Mutating a minibinder against a bacterial GFA family protein

The target is a bacterial GFA family protein.

Target sequence: MRRDRLAYRERTCDRARMTHSRCLCGAVTWKTDGPFQFMSHCHCSRCRKAHGTPFATYVAAPAGGFRSSGRERVGRWESSPGFFRYFCTRCGSVVPGDPWQGLVFLPAGCMEEDPGERPGAHIFVASRAPWFEIRDALPRFEAYPPGVDVPAQPDRPPPDPAGPAPRGSCLCGSVAYVVEGQPIRARNCHCSRCRKARGAAHASNLVTAVDGVRFTRGAERVASYKVPEAQFFTQTFCRACGAPVPRIDRERNFAIVPMGTLDDDPGLRPQAHIFVGSKAPWYEIADELPQYEEYAPAA

Starting binder sequence: MSEEIKELLDEILRKVAEDEMSDEEIERFLKELGKAYKKYPDDPEAWPYNEQIIKAMVYLAIKIVRRLER

Structure prediction before any mutation:
């Protein structure tokens, strides 16, 4: 039918939407033309540590429409043979690598606009964080989806031996810590700064007393970036791999742990979603936790 | 060996642009990508392509899953 063919062509023209993205500090920016082809949540330990989150979410787009500035600020870490993780050396945000021919894969948390694509699956659910539950109806795969006939890379063991306190470490293992203090609270934050800082749907942060986190390795390798226009937003990360690491806030008298970097179960689960007014349009909150447009009520 | 991987990826990217791959074509590409990955597991010249091979395979596998769920 002639009208149907014309309407089809008009709809394919709409697939060419453009998105703008940046790291937390703005030193690395990228623009990407659609169509956005697929989107998935990955629960593997490397994704959790690189982003400091329960999972990472990536979306693919044609490489020919990808344009980026600030590439001199892009560091990289080879997390397994032939696999690189890219981050802004100024603020630690996960950023795209240089595109290889044909496709670019984008950390979806940094996008300013809705890409129009939605997550289609959870992969590497066997490596899911013990403090996070998947509650949506998306397909779930223990490792790769069916038909991907390659071996999965094993999780890196924690750099320190087990002890009485939960351990954590960055992606490369050069920064490590223990959570010795009793966890006070844990929350999922959907604010735009958290999404950009982690390159993800939301942050998941555990709060302890200010002396409740002890670095066991590599405290001198921690870098920080304070958002100049924010009163209290600082991202702390490993200089070598970009992974978020605990921040000690002596002014406000607490420590914040990016839960995706935990090696052991901390014993406390996220208790609420905050700043859901800034939630990514492509992410669905499917659990029954309380949701707050901004901050949760005190205590 | 790197030419084999490049030819395979170029064919897949062309088919993706056409947006008309059959389930049989997707399954064929998954099989060929897996063979390419296994053929050169310890070859440093192939390592720059490992990430792209696996991402392409994951993309194609999810595409089949989404077709079946609709």
């Amino acid at each position: 039918m002639r009208r149907d063919r014309l309407a089809y062509r008009e709809r394919t023209c709409d697939r060419a939407r453009m998105t703008h993205s940046r790291c937390l500090c703005g030193a690395v920016t990228w623009k990407t033309d659609g169509p956005f082809q697929f989107m998935s949540h990955c629960h593997c330990s490397r994704c959790r540590k690189a982003h400091g989150t329960p999972f990472a979410t990536y979306v693919a787009a044609p490489a020919g429409g990808f344009r980026s500035s600030g590439r001199e600020r892009v560091g990289r870490w080879e997390s397994s043979p032939g696999f690189f993780r890219y981050f802004c050396t100024r603020c630690g945000s996960v950023v795209p690598g240089d595109p290889w021919q044909g496709l670019v894969f984008l950390p979806a948390g940094c996008m300013e606009e809705d890409p129009g694509e939605r997550p289609g699956a959870h992969i590497f659910v066997a490596s899911r964080a013990p403090w996070f539950e998947i509650r949506d109806a998306l397909p779930r795969f223990e490792a790769y989806p069916p038909g991907v006939d390659v071996p999965a890379q094993p999780d890196r063991p924690p750099p320190d031996p087990a002890g009485p306190a939960p351990r954590g470490s960055c992606l490369c293992g050069s920064v490590a810590y223990v959570v010795e203090g009793q966890p006070i609270r844990a929350r999922n934050c959907h604010c735009s700064r958290c999404r950009k800082a982690r390159g993800a749907a939301h942050a998941s942060n555990l709060v302890t007393a200010v002396d409740g986190v002890r670095f066991t390795r590599g405290a001198e390798r921690v870098a920080s970036y304070k958002v100049p226009e924010a009163q209290f937003f600082t991202q702390t990360f490993c200089r070598a791999c970009g992974a978020p690491v605990p921040r000690i806030d002596r002014e406000r008298n607490f420590a914040i742990v990016p839960m995706g970097t935990l090696d052991d179960d901390p014993g406390l689960r996220p208790q609420a979603h905050i700043f859901v007014g800034s939630k990514a349009p492509w992410y669905e909150i499917a659990d029954e936790l309380p949701q707050y447009e901004e901050y949760a009520p005190a205590a | 060996m790197s030419e084999e991987i490049k030819e395979l990826l170029d064919e897949i990217l062309r088919k993706v642009a056409e947006d008309e791959m059959s389930d049989e074509e997707i399954e064929r590409f998954l099989k060929e990508l897996g063979k390419a990955y296994k053929k050169y597991p310890d070859d440093p010249e192939a390592w720059p392509y490992n990430e792209q091979i696996i991402k392409a395979m994951v993309y194609l596998a999810i595409k089949i899953v989404r077709r079946l769920e609709r």

Every structure and effect described here comes from computational prediction, and no binding has been measured.

We begin with Lys55Trp, in the binder's third helix, which is computed to be neutral. Lysine rests against the target's Phe105, and tryptophan keeps that contact while reaching Ile123. Binder Arg66, meanwhile, leaves target Gly120. The larger ring fits without a net gain, so the parent sequence, our best design so far, stays unchanged.

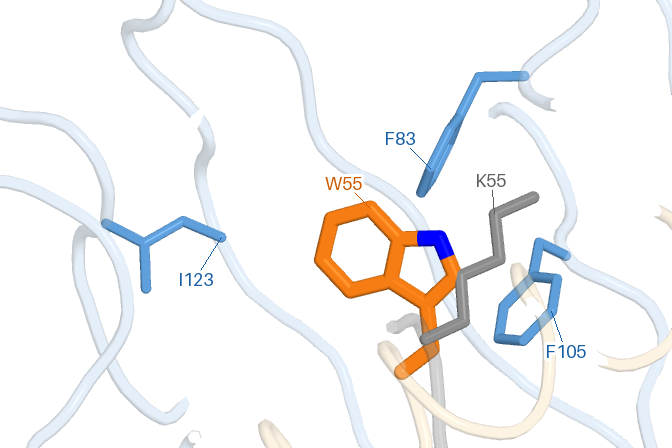
Lys55Trp near target Phe83, Phe105 and Ile123, with the old side chain gray, the new one orange and target residues blue. Each close-up shows one of several predicted models, with close polar atoms joined by dashes; some don't hold up in repeat predictions, and the text doesn't count them.

The next variant combines Lys38Asn and Met57His, and the calculation strongly disfavors it. In the parent, Lys38 on the second helix forms a salt bridge with target Asp149, while Met57 on the third lies against target Val148 and Val150. The variant has no reliable predicted placement. Polar histidine may suit those valines poorly, but we cannot separate the two mutations.

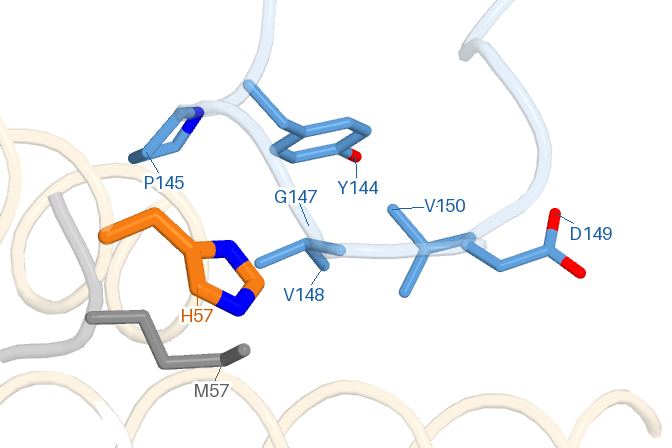
Met57His beside the target segment from Tyr144 to Val150.

Ile54Pro, Val58Ile and Tyr59Asn together are computed to be highly unfavorable. In the parent's third helix, Ile54 touches target Phe83, Tyr144 and Val150, Val58 meets Tyr144 and Pro145, and Tyr59 contacts Phe38 and hydrogen-bonds to Gln37. The variant's binding geometry is uncertain. Proline disrupts helices and asparagine offers little nonpolar surface, so either could contribute.

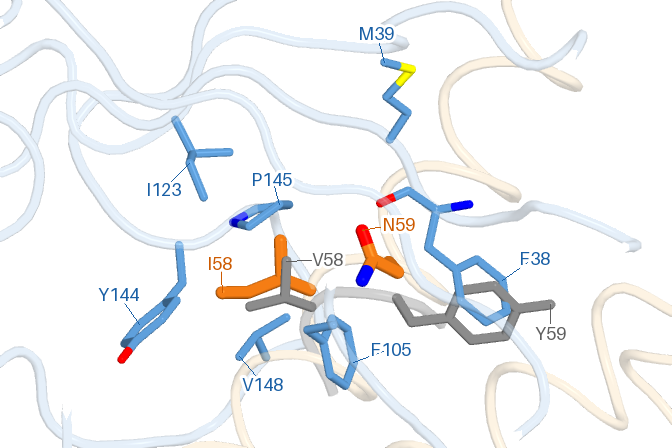
Val58Ile and Tyr59Asn with target residues including Phe38, Tyr144 and Pro145.

Leu30Ala, on its own, is strongly disfavored by the calculation. This second-helix leucine sits against Gly147 in a target loop, and with alanine no dependable complex emerges. Glycine leaves its backbone exposed, and a large side chain may be needed to cover it. Leucine may also support the binder's own fold.

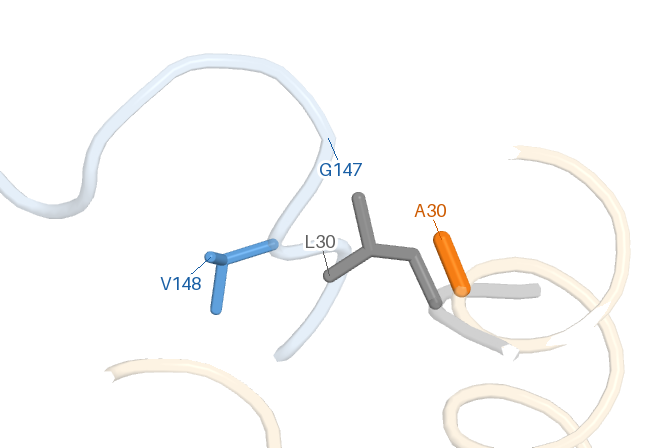
Leu30Ala, laid onto the parent's pose, near target Gly147 and Val148.

The pair Leu30Arg and Arg66Lys is computed to be unfavorable. One mutation puts a charge where leucine meets target Gly147. The other shortens a third-helix residue that touches target Gly120 and forms a salt bridge with Glu117. The new contacts cannot be trusted, but since lysine keeps the positive charge, losing leucine seems the likelier cause.

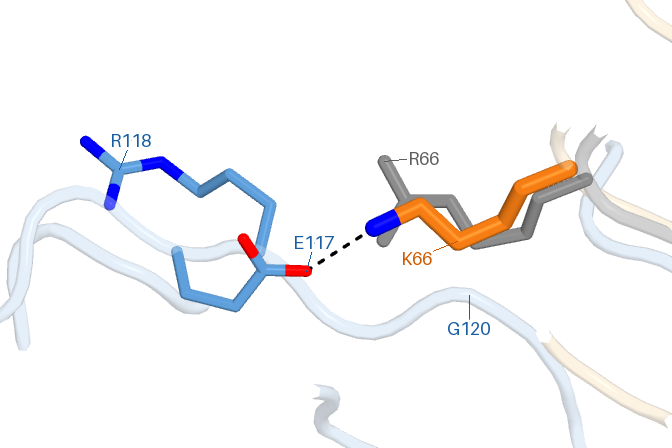
Arg66Lys near target Glu117, Arg118 and Gly120.

Now we take Lys55Ile, Ala61Leu and Ile62Leu, a combination the calculation heavily disfavors. In the parent, Lys55 meets target Phe105, Ala61 sits against Pro145, and Ile62 touches Ala121 and Pro145. The variant finds no convincing position on the target. Leucine could be too bulky for the space at 61, or branched isoleucine awkward at 55, though neither is tested alone.

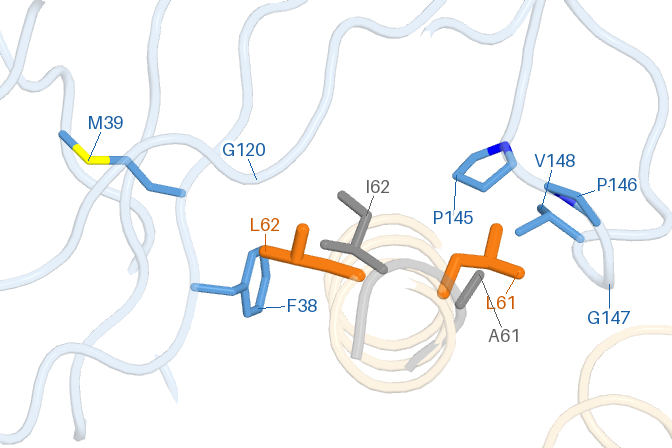
Ala61Leu and Ile62Leu, laid onto the parent's pose, near target Phe38 and Pro145 to Val148.

Glu51Lys is computed to be unfavorable. Early in the third helix, the glutamate lies against target Phe83 and hydrogen-bonds to the backbone of Phe84. With lysine, the prediction cannot place the binder with confidence. Lysine's side chain cannot accept a hydrogen bond, and its positive charge may be unwelcome beside this stretch of backbone.

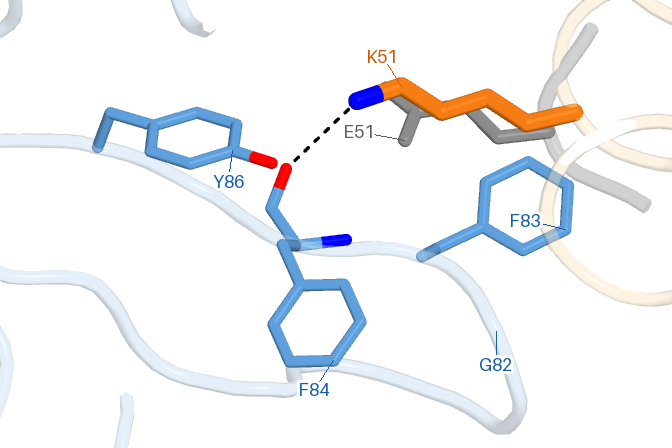
Glu51Lys with target Gly82, Phe83, Phe84 and Tyr86.

For Lys55Arg, the calculation shows essentially no change. Arginine leans on target Phe105 just as lysine does, presumably through its similar hydrocarbon stem. Elsewhere, binder Lys38 and Glu69 lose packing against target Asp149 and Pro139, respectively. We keep lysine.

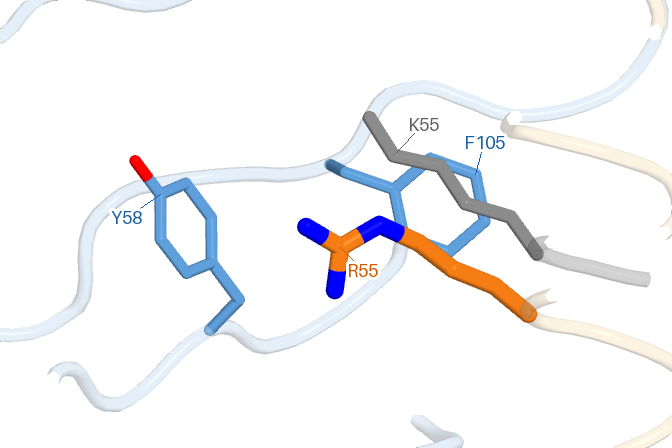
Lys55Arg near target Tyr58 and Phe105.

Ile62Leu by itself is favored by the calculation. The side chain keeps target Pro145 but trades Ala121 for Phe38, and binder Arg66 also moves from Gly120 to Phe38. Leucine branches farther from the backbone than isoleucine, which may help it reach the aromatic ring. This variant becomes the parent sequence, and it suggests that the earlier triple mutant suffered from its changes at 55 or 61.

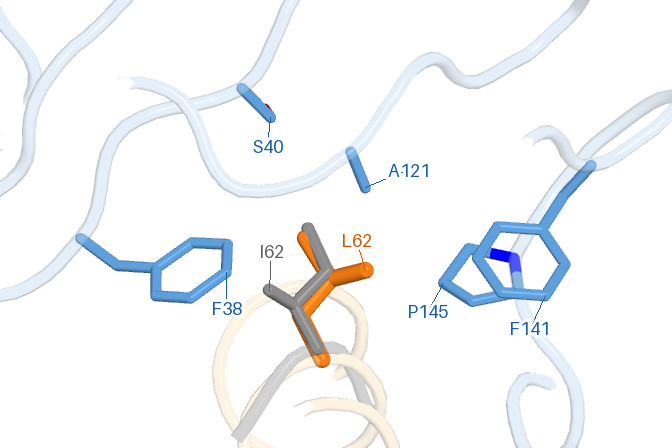
Ile62Leu among target Phe38, Ser40, Ala121, Phe141 and Pro145.

Gln52Asp is computed to make little difference. Both glutamine and the shorter, charged aspartate touch target Trp100 from the third helix, although binder Arg66 loses its contact with Phe38. The position appears to tolerate either polar residue, and glutamine stays.

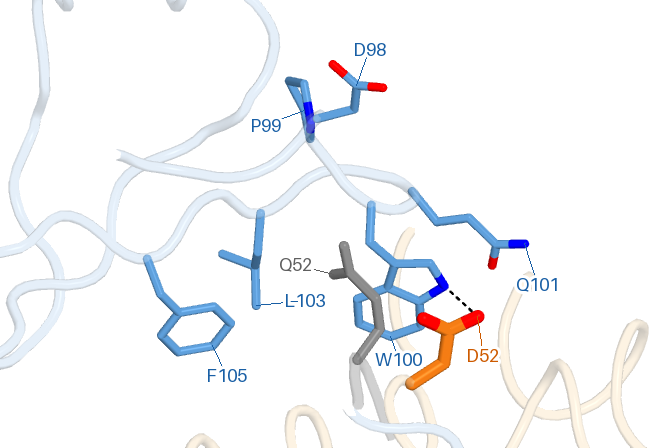
Gln52Asp near target Trp100 and its neighbors.

Leu13Gln with Glu51Met also comes out about even. On the first helix, residue 13 keeps target Gly102 and exchanges Trp100 for Gln101. Methionine, like glutamate, rests on target Phe83. Around them the contacts reshuffle: binder Lys55, for example, moves from Phe105 to Phe83, which Ile54 leaves. The parent is retained, but a negative charge at 51 does not appear essential.

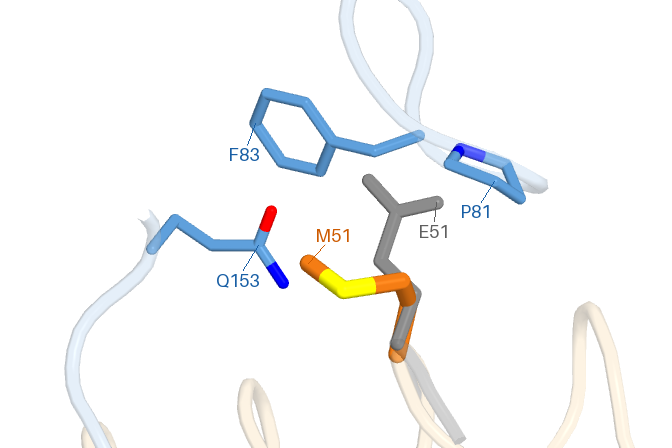
Glu51Met, with the old binder laid onto the new pose, near target Pro81, Phe83 and Gln153.

Arg66Lys alone is computed to be favorable. Lysine preserves both the packing against target Phe38 and the salt bridge with Glu117, so the contacts do not explain the gain. We carry it into the parent sequence. The result also supports suspecting Leu30Arg in the earlier pair, although that parent still had Ile62.

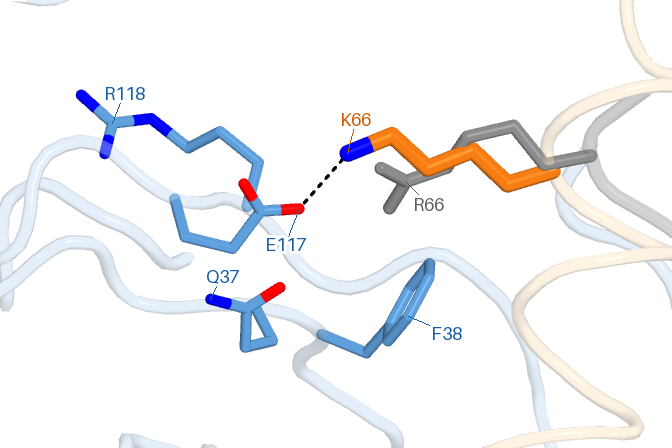
Arg66Lys with target Gln37, Phe38, Glu117 and Arg118.

The calculation favors Glu51Asn together with Tyr59Val. Asparagine stays against target Phe83, and the backbone hydrogen bond goes to Pro81 instead of Phe84. Valine gives up tyrosine's contacts with target Gln37 and Ala60, keeps Leu103, and adds Phe38 and Phe105. The whole binder shifts, bringing its Val16 to target Trp100 and its Ala17 to Gln37 and Gly102, while Lys38 and Asn50 lose hydrogen bonds to the target backbone. The smaller valine may let the helices settle into this hydrophobic patch, but the credit belongs to the pair, and both enter the parent sequence.

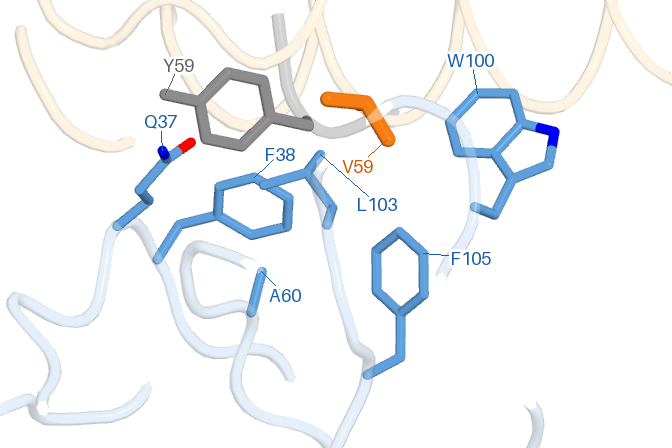
Tyr59Val among target Gln37, Phe38, Ala60, Trp100, Leu103 and Phe105.

Leu13Met, Ala17Val and Lys38Glu are jointly computed to be favorable. Where leucine touches target Gln101, flexible methionine also reaches Trp100 and Leu103. Val17 keeps alanine's contacts with target Gly102 and Leu103, though its backbone hydrogen bond to Gln37 disappears. Glu38 loses the salt bridge with target Asp149 and makes no lasting contact. Elsewhere, binder Tyr37 gains target Pro151, Pro48 gains Pro81, and Lys66 hydrogen-bonds to the backbone of Phe36. Fuller nonpolar packing may outweigh the lost bonds, though no mutation is isolated. All three are kept.

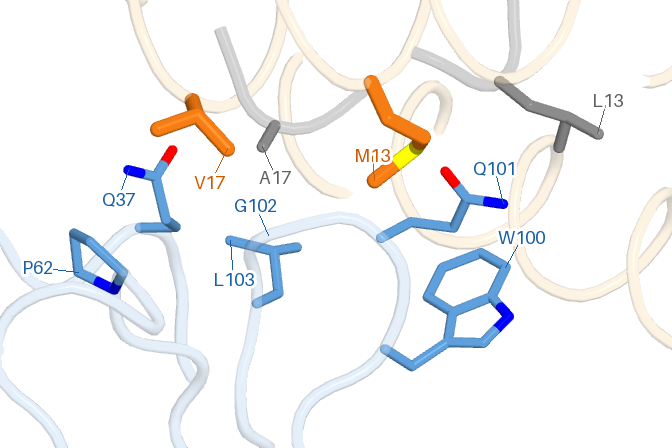
Leu13Met and Ala17Val near target Gln37 and Trp100 to Leu103.

That variant is the best overall, computed to be far more favorable than the start and with a confidently predicted interface. It carries Leu13Met, Ala17Val, Lys38Glu, Glu51Asn, Tyr59Val, Ile62Leu and Arg66Lys.

Final binder sequence: MSEEIKELLDEIMRKVVEDEMSDEEIERFLKELGKAYEKYPDDPEAWPYNNQIIKAMVVLALKIVKRLER

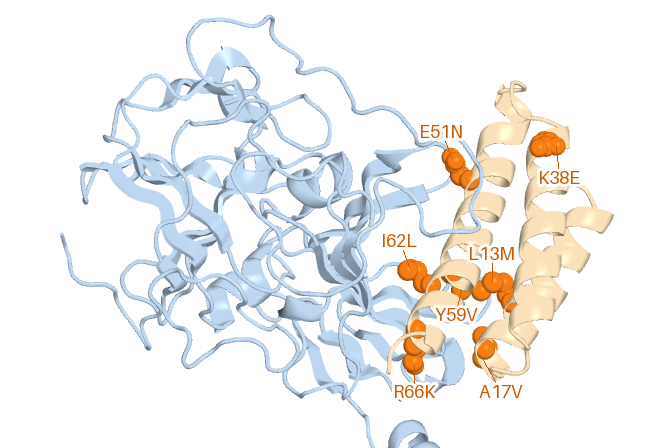
The final complex, with the target pale blue, the binder pale orange and side chains that differ from the start as orange spheres.

So what does this target want? The predictions favor a largely nonpolar third helix. Binder Ile54, Met57, Val58 and a small Ala61 line the target's loop from Tyr144 to Val150, with Leu30 joining from the second helix. Compact Val59 fits among target Phe38, Leu103 and Phe105, and Leu62 spans Phe38 and Pro145. On the first helix, the favored design has hydrophobic Met13 and Val17 against the target's Trp100 to Leu103.

Around that core, the predictions favor lysine at binder position 66, facing target Glu117, and a design with asparagine at 51, bonding to the backbone of Pro81. Position 55 accepts lysine, arginine or tryptophan against target Phe105, position 52 accepts glutamine or aspartate, and the salt bridge from 38 appears dispensable in the final setting. They argue against shrinking Leu30 or putting lysine at 51. Less certainly, because these mutations come only in combinations, they also disfavor arginine at 30, proline at 54, isoleucine at 55, histidine at 57, asparagine at 59 and leucine at 61.